Substitutions in a minibinder against a SnoaL-like protein

The target was a SnoaL-like domain-containing protein from Alphaproteobacteria.

Target sequence, possibly one domain of the protein: MSADDERSAFHNALLAWAAGDLEHVLALLAEDVVYVVNVDGTKVPYASSATGREDVRRRFELLLDTFVVDSYTVESLVHEPDFSRAAVVGNYTHKATGERIRLRFRMRGWVENGLLTRVEELHDAAYVEAFARLVEHLQARLSSQSPDC

Starting minibinder sequence: MPRRPLTEVQRQSVEQVLEDYVLELRAAGIPVDEEEERFLRRVLERLFREGYSSILAEAFRESGGLYDSDAFKAVLYRRLDRELEAFRRRRARR

Modelled complex:
Amino acid sequence: MSADDERSAFHNALLAWAAGDLEHVLALLAEDVVYVVNVDGTKVPYASSATGREDVRRRFELLLDTFVVDSYTVESLVHEPDFSRAAVVGNYTHKATGERIRLRFRMRGWVENGLLTRVEELHDAAYVEAFARLVEHLQARLSSQSPDC
Amino acid sequence: MPRRPLTEVQRQSVEQVLEDYVLELRAAGIPVDEEEERFLRRVLERLFREGYSSILAEAFRESGGLYDSDAFKAVLYRRLDRELEAFRRRRARR
Repeated sequence: MSADDERSAFHNALLAWAAGDLEHVLALLAEDVVYVVNVDGTKVPYASSATGREDVRRRFELLLDTFVVDSYTVESLVHEPDFSRAAVVGNYTHKATGERIRLRFRMRGWVENGLLTRVEELHDAAYVEAFARLVEHLQARLSSQSPDC
Repeated sequence: MPRRPLTEVQRQSVEQVLEDYVLELRAAGIPVDEEEERFLRRVLERLFREGYSSILAEAFRESGGLYDSDAFKAVLYRRLDRELEAFRRRRARR
């Protein structure tokens, strides 16, 4: 197995996510992985940072409880000396409101011994937070308009 | 009516947008001075407090009913362009 095969854990994790294979994604993470997202996790819980594979699992499960992942595309991937970086586009449907969102963002991955030890999600944080506030507002309106919604 | 101060994370979000916008202007050869940066910061704080709702609505219409991050950025930057131009015209009349 070549060094390039070890670096492909990042790409394989992105492809596994695109395929809806959460267990495969988690199997490519180190047990003590550091997962960093540049948004306020208290405002956007499904985009929160996490440390450790089990906390990352919980964060991913919250995301999947909240959204349908309609598509996830790796538009580019570049191997740097110490990490790999990717540009990605995700299309999601917010389950509770039906609102659809398309996110273009960057990711970075660090691999040691075939496992991801650090992952970074780099968003336009203003946009991610604005959408989260919108759907929270819409959910509150739907609840207050009972019974006919 | 008193406004609550932004949290540290909220301030960082505003500063990130400001820095990115100013860098794009400078890359295009458009200078931005300190007074203009302070003005743009105030604009962005206002937009943040409003939940960027006018930006989201305009971007939604432009994208044909989709919330799209590229459209959001384009609409936001056009708003900042208009605000800066208006500020520059007001300052030039002083």

All structures and binding outcomes below were predicted by computer from a model's assessment of the interface, and none was measured.

Trial 1 made the substitution L66F, which was superior to the starting sequence by the score. In this binder loop, leucine had rested against the target's R100 and R102, and phenylalanine kept the same partners, although the binder's F72 lost touch with target A130. A flat aromatic ring may cover long arginine side chains better than a branched aliphatic group does. The variant became the parent sequence.

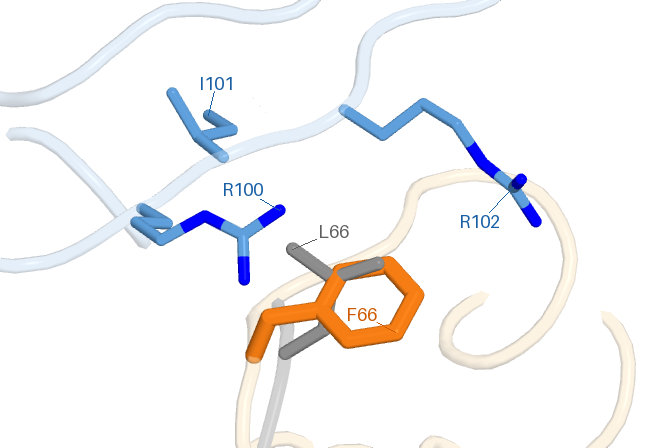
L66F beside target R100, I101 and R102, with the old side chain in gray, the new one in orange and the target's residues in blue. The close-ups each come from a single predicted structure, whose polar contacts are dashed; only those that persist from model to model count as bonds in the text.

Trial 2 tested K73Y, and the variant was expected to be a much weaker binder. The lysine, in the binder's fourth helix, had only grazed target D124. With tyrosine, the model could not place the binder reliably, leaving no new contacts to interpret. The loss of a positive charge near the aspartate and the added bulk were both possible causes. K73 was retained.

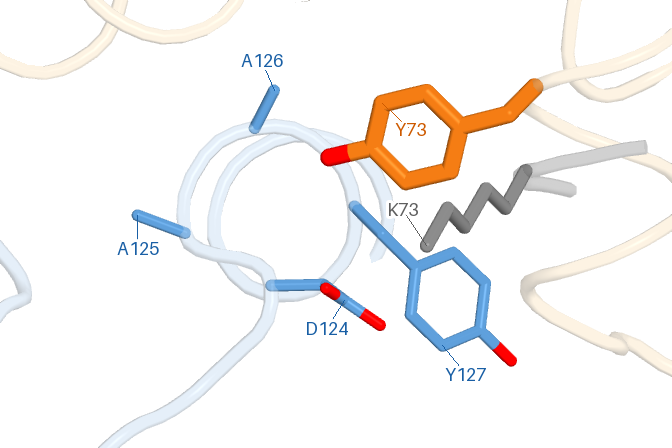
K73Y with target D124, A125, A126 and Y127.

In trial 3, D70N was far inferior by the score. The aspartate, also in the fourth helix, had lain against target R104 and formed a salt bridge with it, whereas the asparagine variant had no dependable bound arrangement. Asparagine is nearly the same size but is neutral, so the result pointed to the negative charge as the important feature. The parent sequence was unchanged.

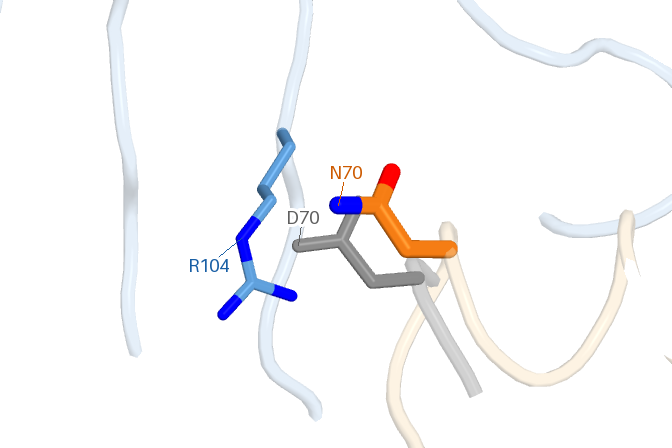
D70N with target R104.

Trial 4 introduced Q10E, giving a design expected to be a stronger binder. Glutamine in the binder's first helix had made only marginal contact with K43, in a target loop. Glutamate formed a salt bridge with that lysine, and since the shape hardly changed, the new charge pairing was the likely source of the gain. Q10E joined L66F in the parent sequence.

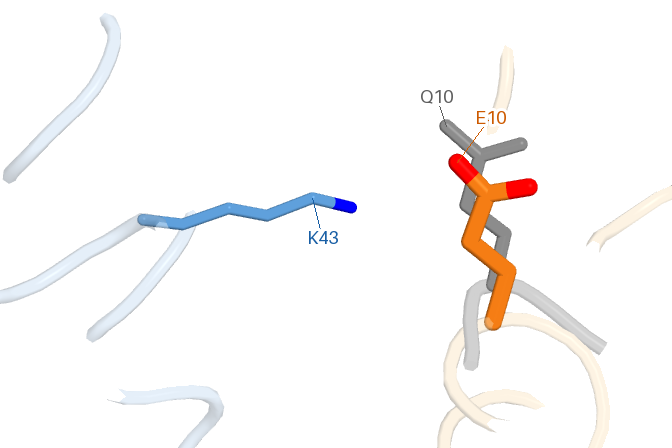
Q10E with target K43.

Y67E, in trial 5, was expected to be a far weaker binder. This loop tyrosine had nestled against the target's E99, F131 and L134, while its backbone made hydrogen bonds with R100, R102 and Y127. The glutamate variant could not be positioned with confidence. It probably suffered from removing a ring from a largely hydrophobic patch and bringing a negative charge near E99. Y67 stayed.

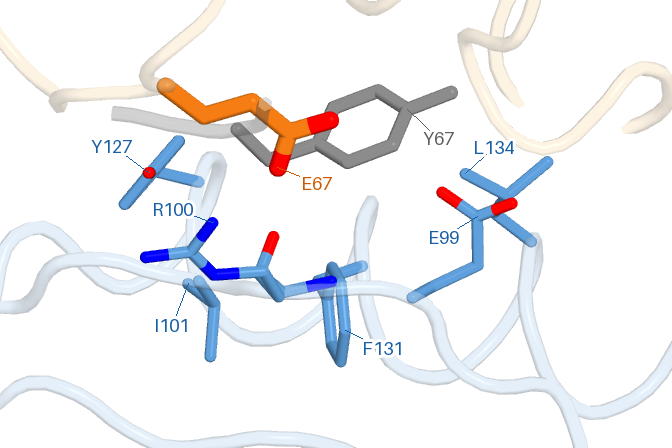
Y67E with target E99, R100, I101, Y127, F131 and L134.

Trial 6 applied K73Y to the parent sequence that now carried E10, and the result was much inferior by the score. Where lysine had skimmed target D124, tyrosine pressed against both D124 and Y127, and the binder's Y67 gained contact with I101. However, the binder's D68 no longer lay against target R102, and S69 lost its hydrogen bonds to that residue. The ring may have won its own contacts by disturbing the neighboring segment. It was not adopted.

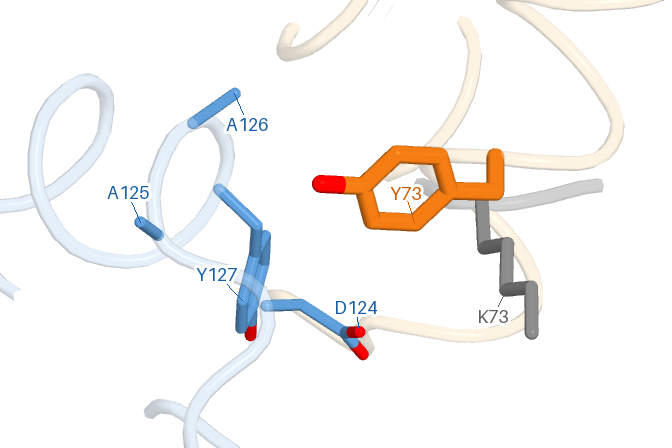
K73Y alongside target residues D124 through Y127.

In trial 7, F60H was about level with the parent sequence by the score. Phenylalanine and histidine, in the binder's third helix, each made only glancing contact with target E99. Elsewhere, the binder's Y67 reached target I101 and S69 gave up a hydrogen bond to the R102 backbone. This peripheral position seemed to accept either ring, and F60 was left in place.

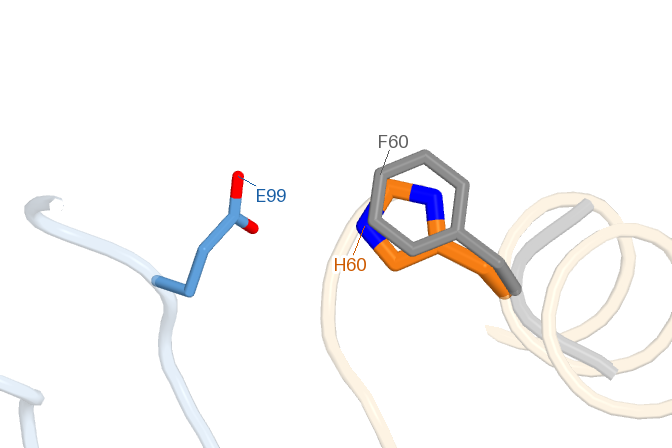
F60H with target E99.

Trial 8 made G51V, which was expected to be a much weaker binder. The glycine sat in a binder loop, just brushing target A130 and R133, and the valine variant yielded no trustworthy complex. Such light contacts did not explain the result. Glycine permits backbone angles that valine resists and needs very little room, so either a strained turn or crowding was plausible. G51 was kept.

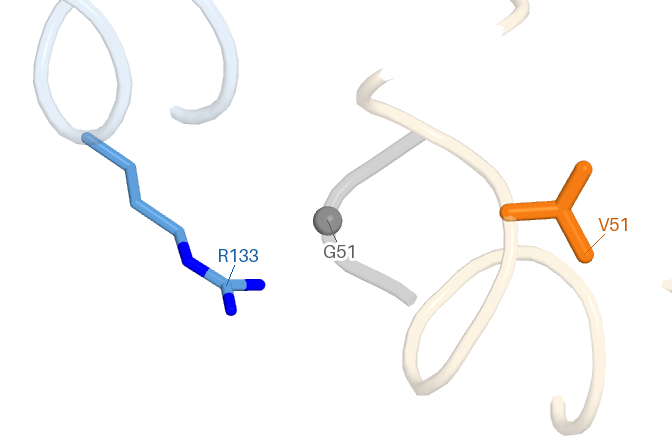
G51V near target R133, with the variant laid onto the earlier design's pose.

D70Y, in trial 9, was far inferior by the score. In the current parent sequence, the aspartate formed salt bridges with both R102 and R104 of the target. With tyrosine, the binder's placement became uncertain. A small neutral amide and a large neutral ring had now both fared badly here, which strengthened the inference that these arginines favored a carboxylate. D70 remained.

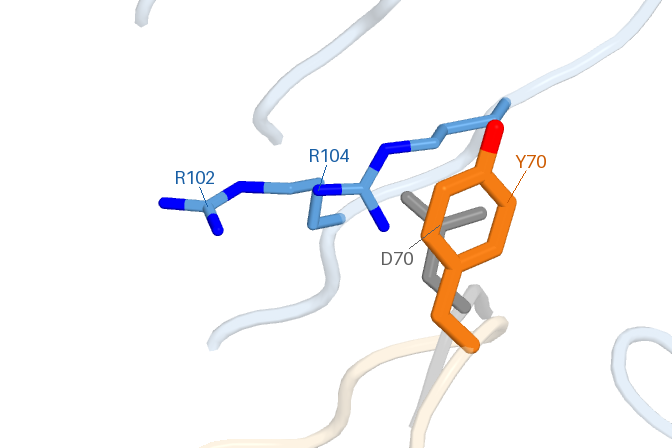
D70Y with target R102 and R104.

Trial 10 tested L56V, and this design was expected to be a considerably weaker binder. From the binder's third helix, leucine had fitted against target Y127 and A130. The shorter valine only just reached A130 and L134, and a new contact between the binder's Y67 and target I101 did not compensate. Hydrophobic character alone was apparently insufficient without the length to span the gap. The leucine was retained.

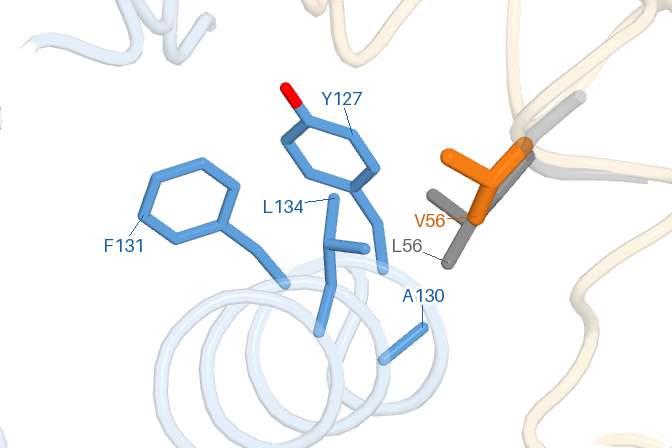
L56V with target Y127, A130, F131 and L134.

In trial 11, V9M was superior by the score. Both the old and new side chains, in the binder's first helix, leaned on target D40, so the contacts did not reveal the reason. Methionine might have settled more closely against the target loop, and it is also generally better suited to a helix than valine. V9M was carried forward with Q10E and L66F.

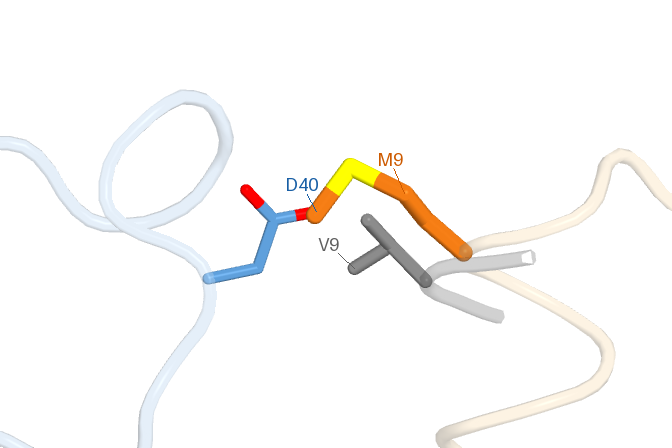
V9M with target D40.

Trial 12 made K73Y in the parent sequence containing M9, and it was expected to be a weaker binder, though by a smaller margin than before. Tyrosine again replaced a faint contact to target D124 with fuller contacts to D124 and Y127. The binder lost hydrogen bonds from S13 to target E129 and from S69 to the backbones of R102 and R104. Across these backgrounds, the ring's extra contact never seemed to repay its bulk or the missing charge, and lysine stayed.

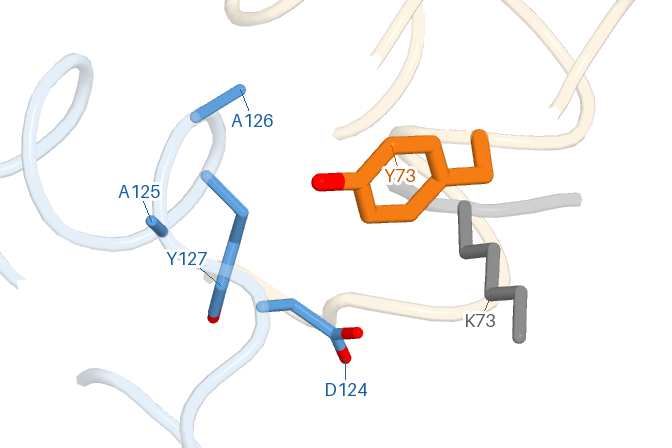
K73Y next to target D124, A125, A126 and Y127.

Trial 13 introduced S69P, producing a design expected to be a stronger binder. Serine, at the start of the binder's fourth helix, had touched target Y127 and made hydrogen bonds to the backbones of R102 and R104. Proline gave up those bonds and sat against R102 and Y127. The binder's E10 drew closer to target K43, while S13 lost its bond to E129 and D68 and D70 fitted less closely against the arginines. Proline is often favorable at the beginning of a helix, and its rigidity and nonpolar surface may have outweighed these losses. S69P entered the parent sequence.

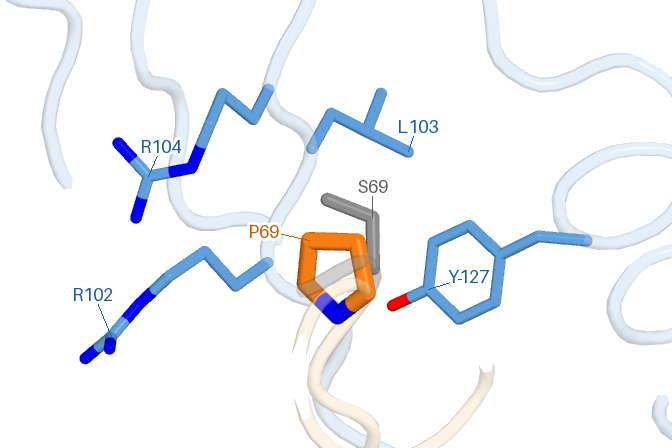
S69P with target R102, L103, R104 and Y127.

R4M, in trial 14, was essentially equal by the score. The arginine, in a loop near the binder's amino terminus, had been close to the similarly charged target K43, whereas methionine made no consistent contact with the target. Removing the apparent repulsion brought no clear benefit, perhaps because a flexible, exposed arginine could easily move aside. R4 was left as it was.

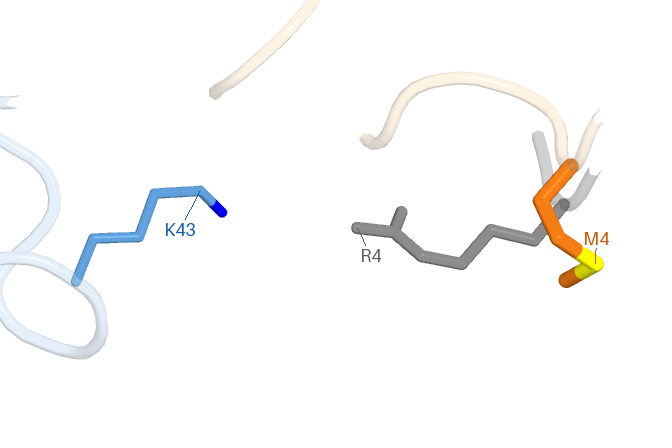
R4M with target K43.

In trial 15, D68R was expected to be a far weaker binder. The loop aspartate had formed a salt bridge with target R102 and a backbone hydrogen bond with Y127. The arginine variant had no reliably predicted position on the target. Reversing the charge presumably turned attraction to R102 into repulsion, and the longer side chain may also have crowded the site. D68 was kept.

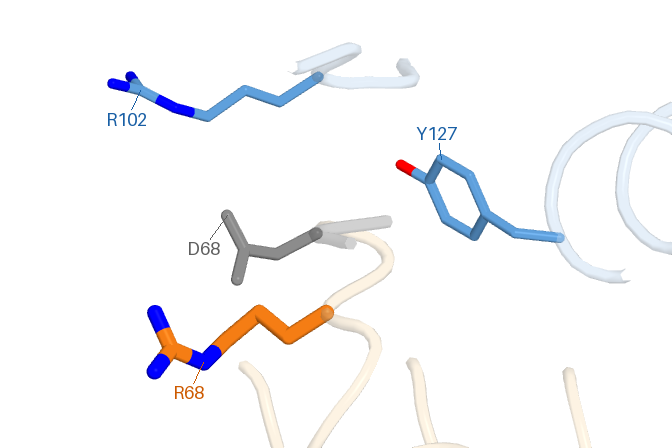
D68R with target R102 and Y127.

Trial 16 tested Y52I, which was much inferior by the score. This loop tyrosine had covered target A126 and A130, but isoleucine reached only A130. The binder's R49 lost its backbone hydrogen bond with target R133, and E10 loosened against K43. Meanwhile, the binder's M9 gained contact with N38 and V39, and R4 approached the positive R133. These scattered changes suggested that the binder had shifted without a broad ring to seat it on the alanines. Y52 stayed.

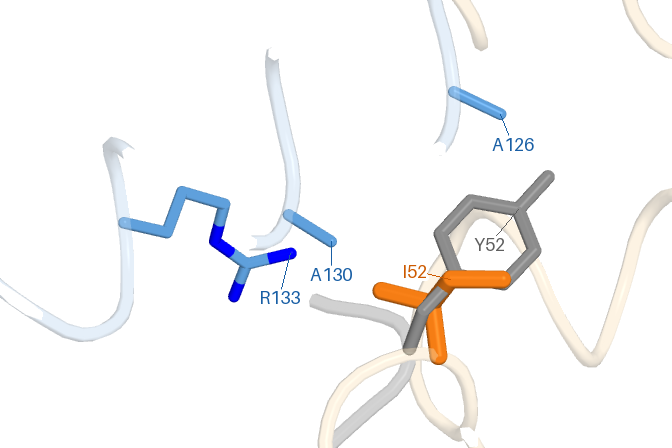
Y52I with target A126, A130 and R133.

In trial 17, P69E was expected to be a much weaker binder. Proline had rested on target R102 and Y127. Glutamate made hydrogen bonds involving the backbone with R102, R104 and Y127, and lay against R104, D124 and Y127. The binder's D70 also gained a salt bridge with R102, although E10 again loosened against K43. The new carboxylate was close to the negative D124, and that repulsion, together with the loss of proline's rigidity, probably outweighed the added bonds. P69 was retained.

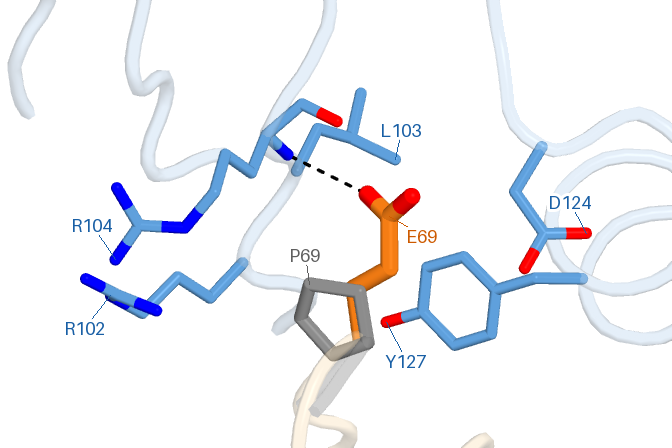
P69E with target R102, L103, R104, D124 and Y127.

The best design overall was therefore the one from trial 13, carrying V9M+Q10E+L66F+S69P. It was far superior to the starting design by the score, and its interface was predicted with confidence.

Final minibinder sequence: MPRRPLTEMERQSVEQVLEDYVLELRAAGIPVDEEEERFLRRVLERLFREGYSSILAEAFRESGGFYDPDAFKAVLYRRLDRELEAFRRRRARR

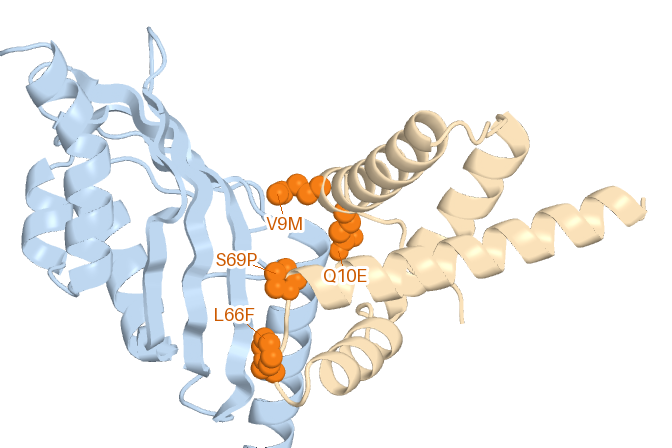
The whole final complex, with the target in pale blue, the binder in pale orange and the side chains that differ from the start as orange spheres.

The predictions favored an interface centered on binder positions 66 to 70, running along the target strand that bears R100, R102 and R104. The preferred side chains were phenylalanine at 66 against the arginines, tyrosine at 67 against I101, F131 and L134, aspartates at 68 and 70 to pair with R102 and R104, and proline at 69. The target helix bearing A126, Y127 and A130 favored broad or long nonpolar surfaces, supplied by the binder's Y52 and L56 and by F72, which was not varied. At the target loop, the predictions favored methionine at binder position 9 against D40 and glutamate at 10 opposite K43. Binder positions 4 and 60 tolerated the substitutions tried.

The predictions argued against neutralizing position 70, reversing the charge at 68, placing glutamate at 67 or 69 near the target's own acidic residues, and shrinking the side chains at 52 or 56. They also favored keeping glycine at 51 and lysine at 73, even though both made only light contact with the target.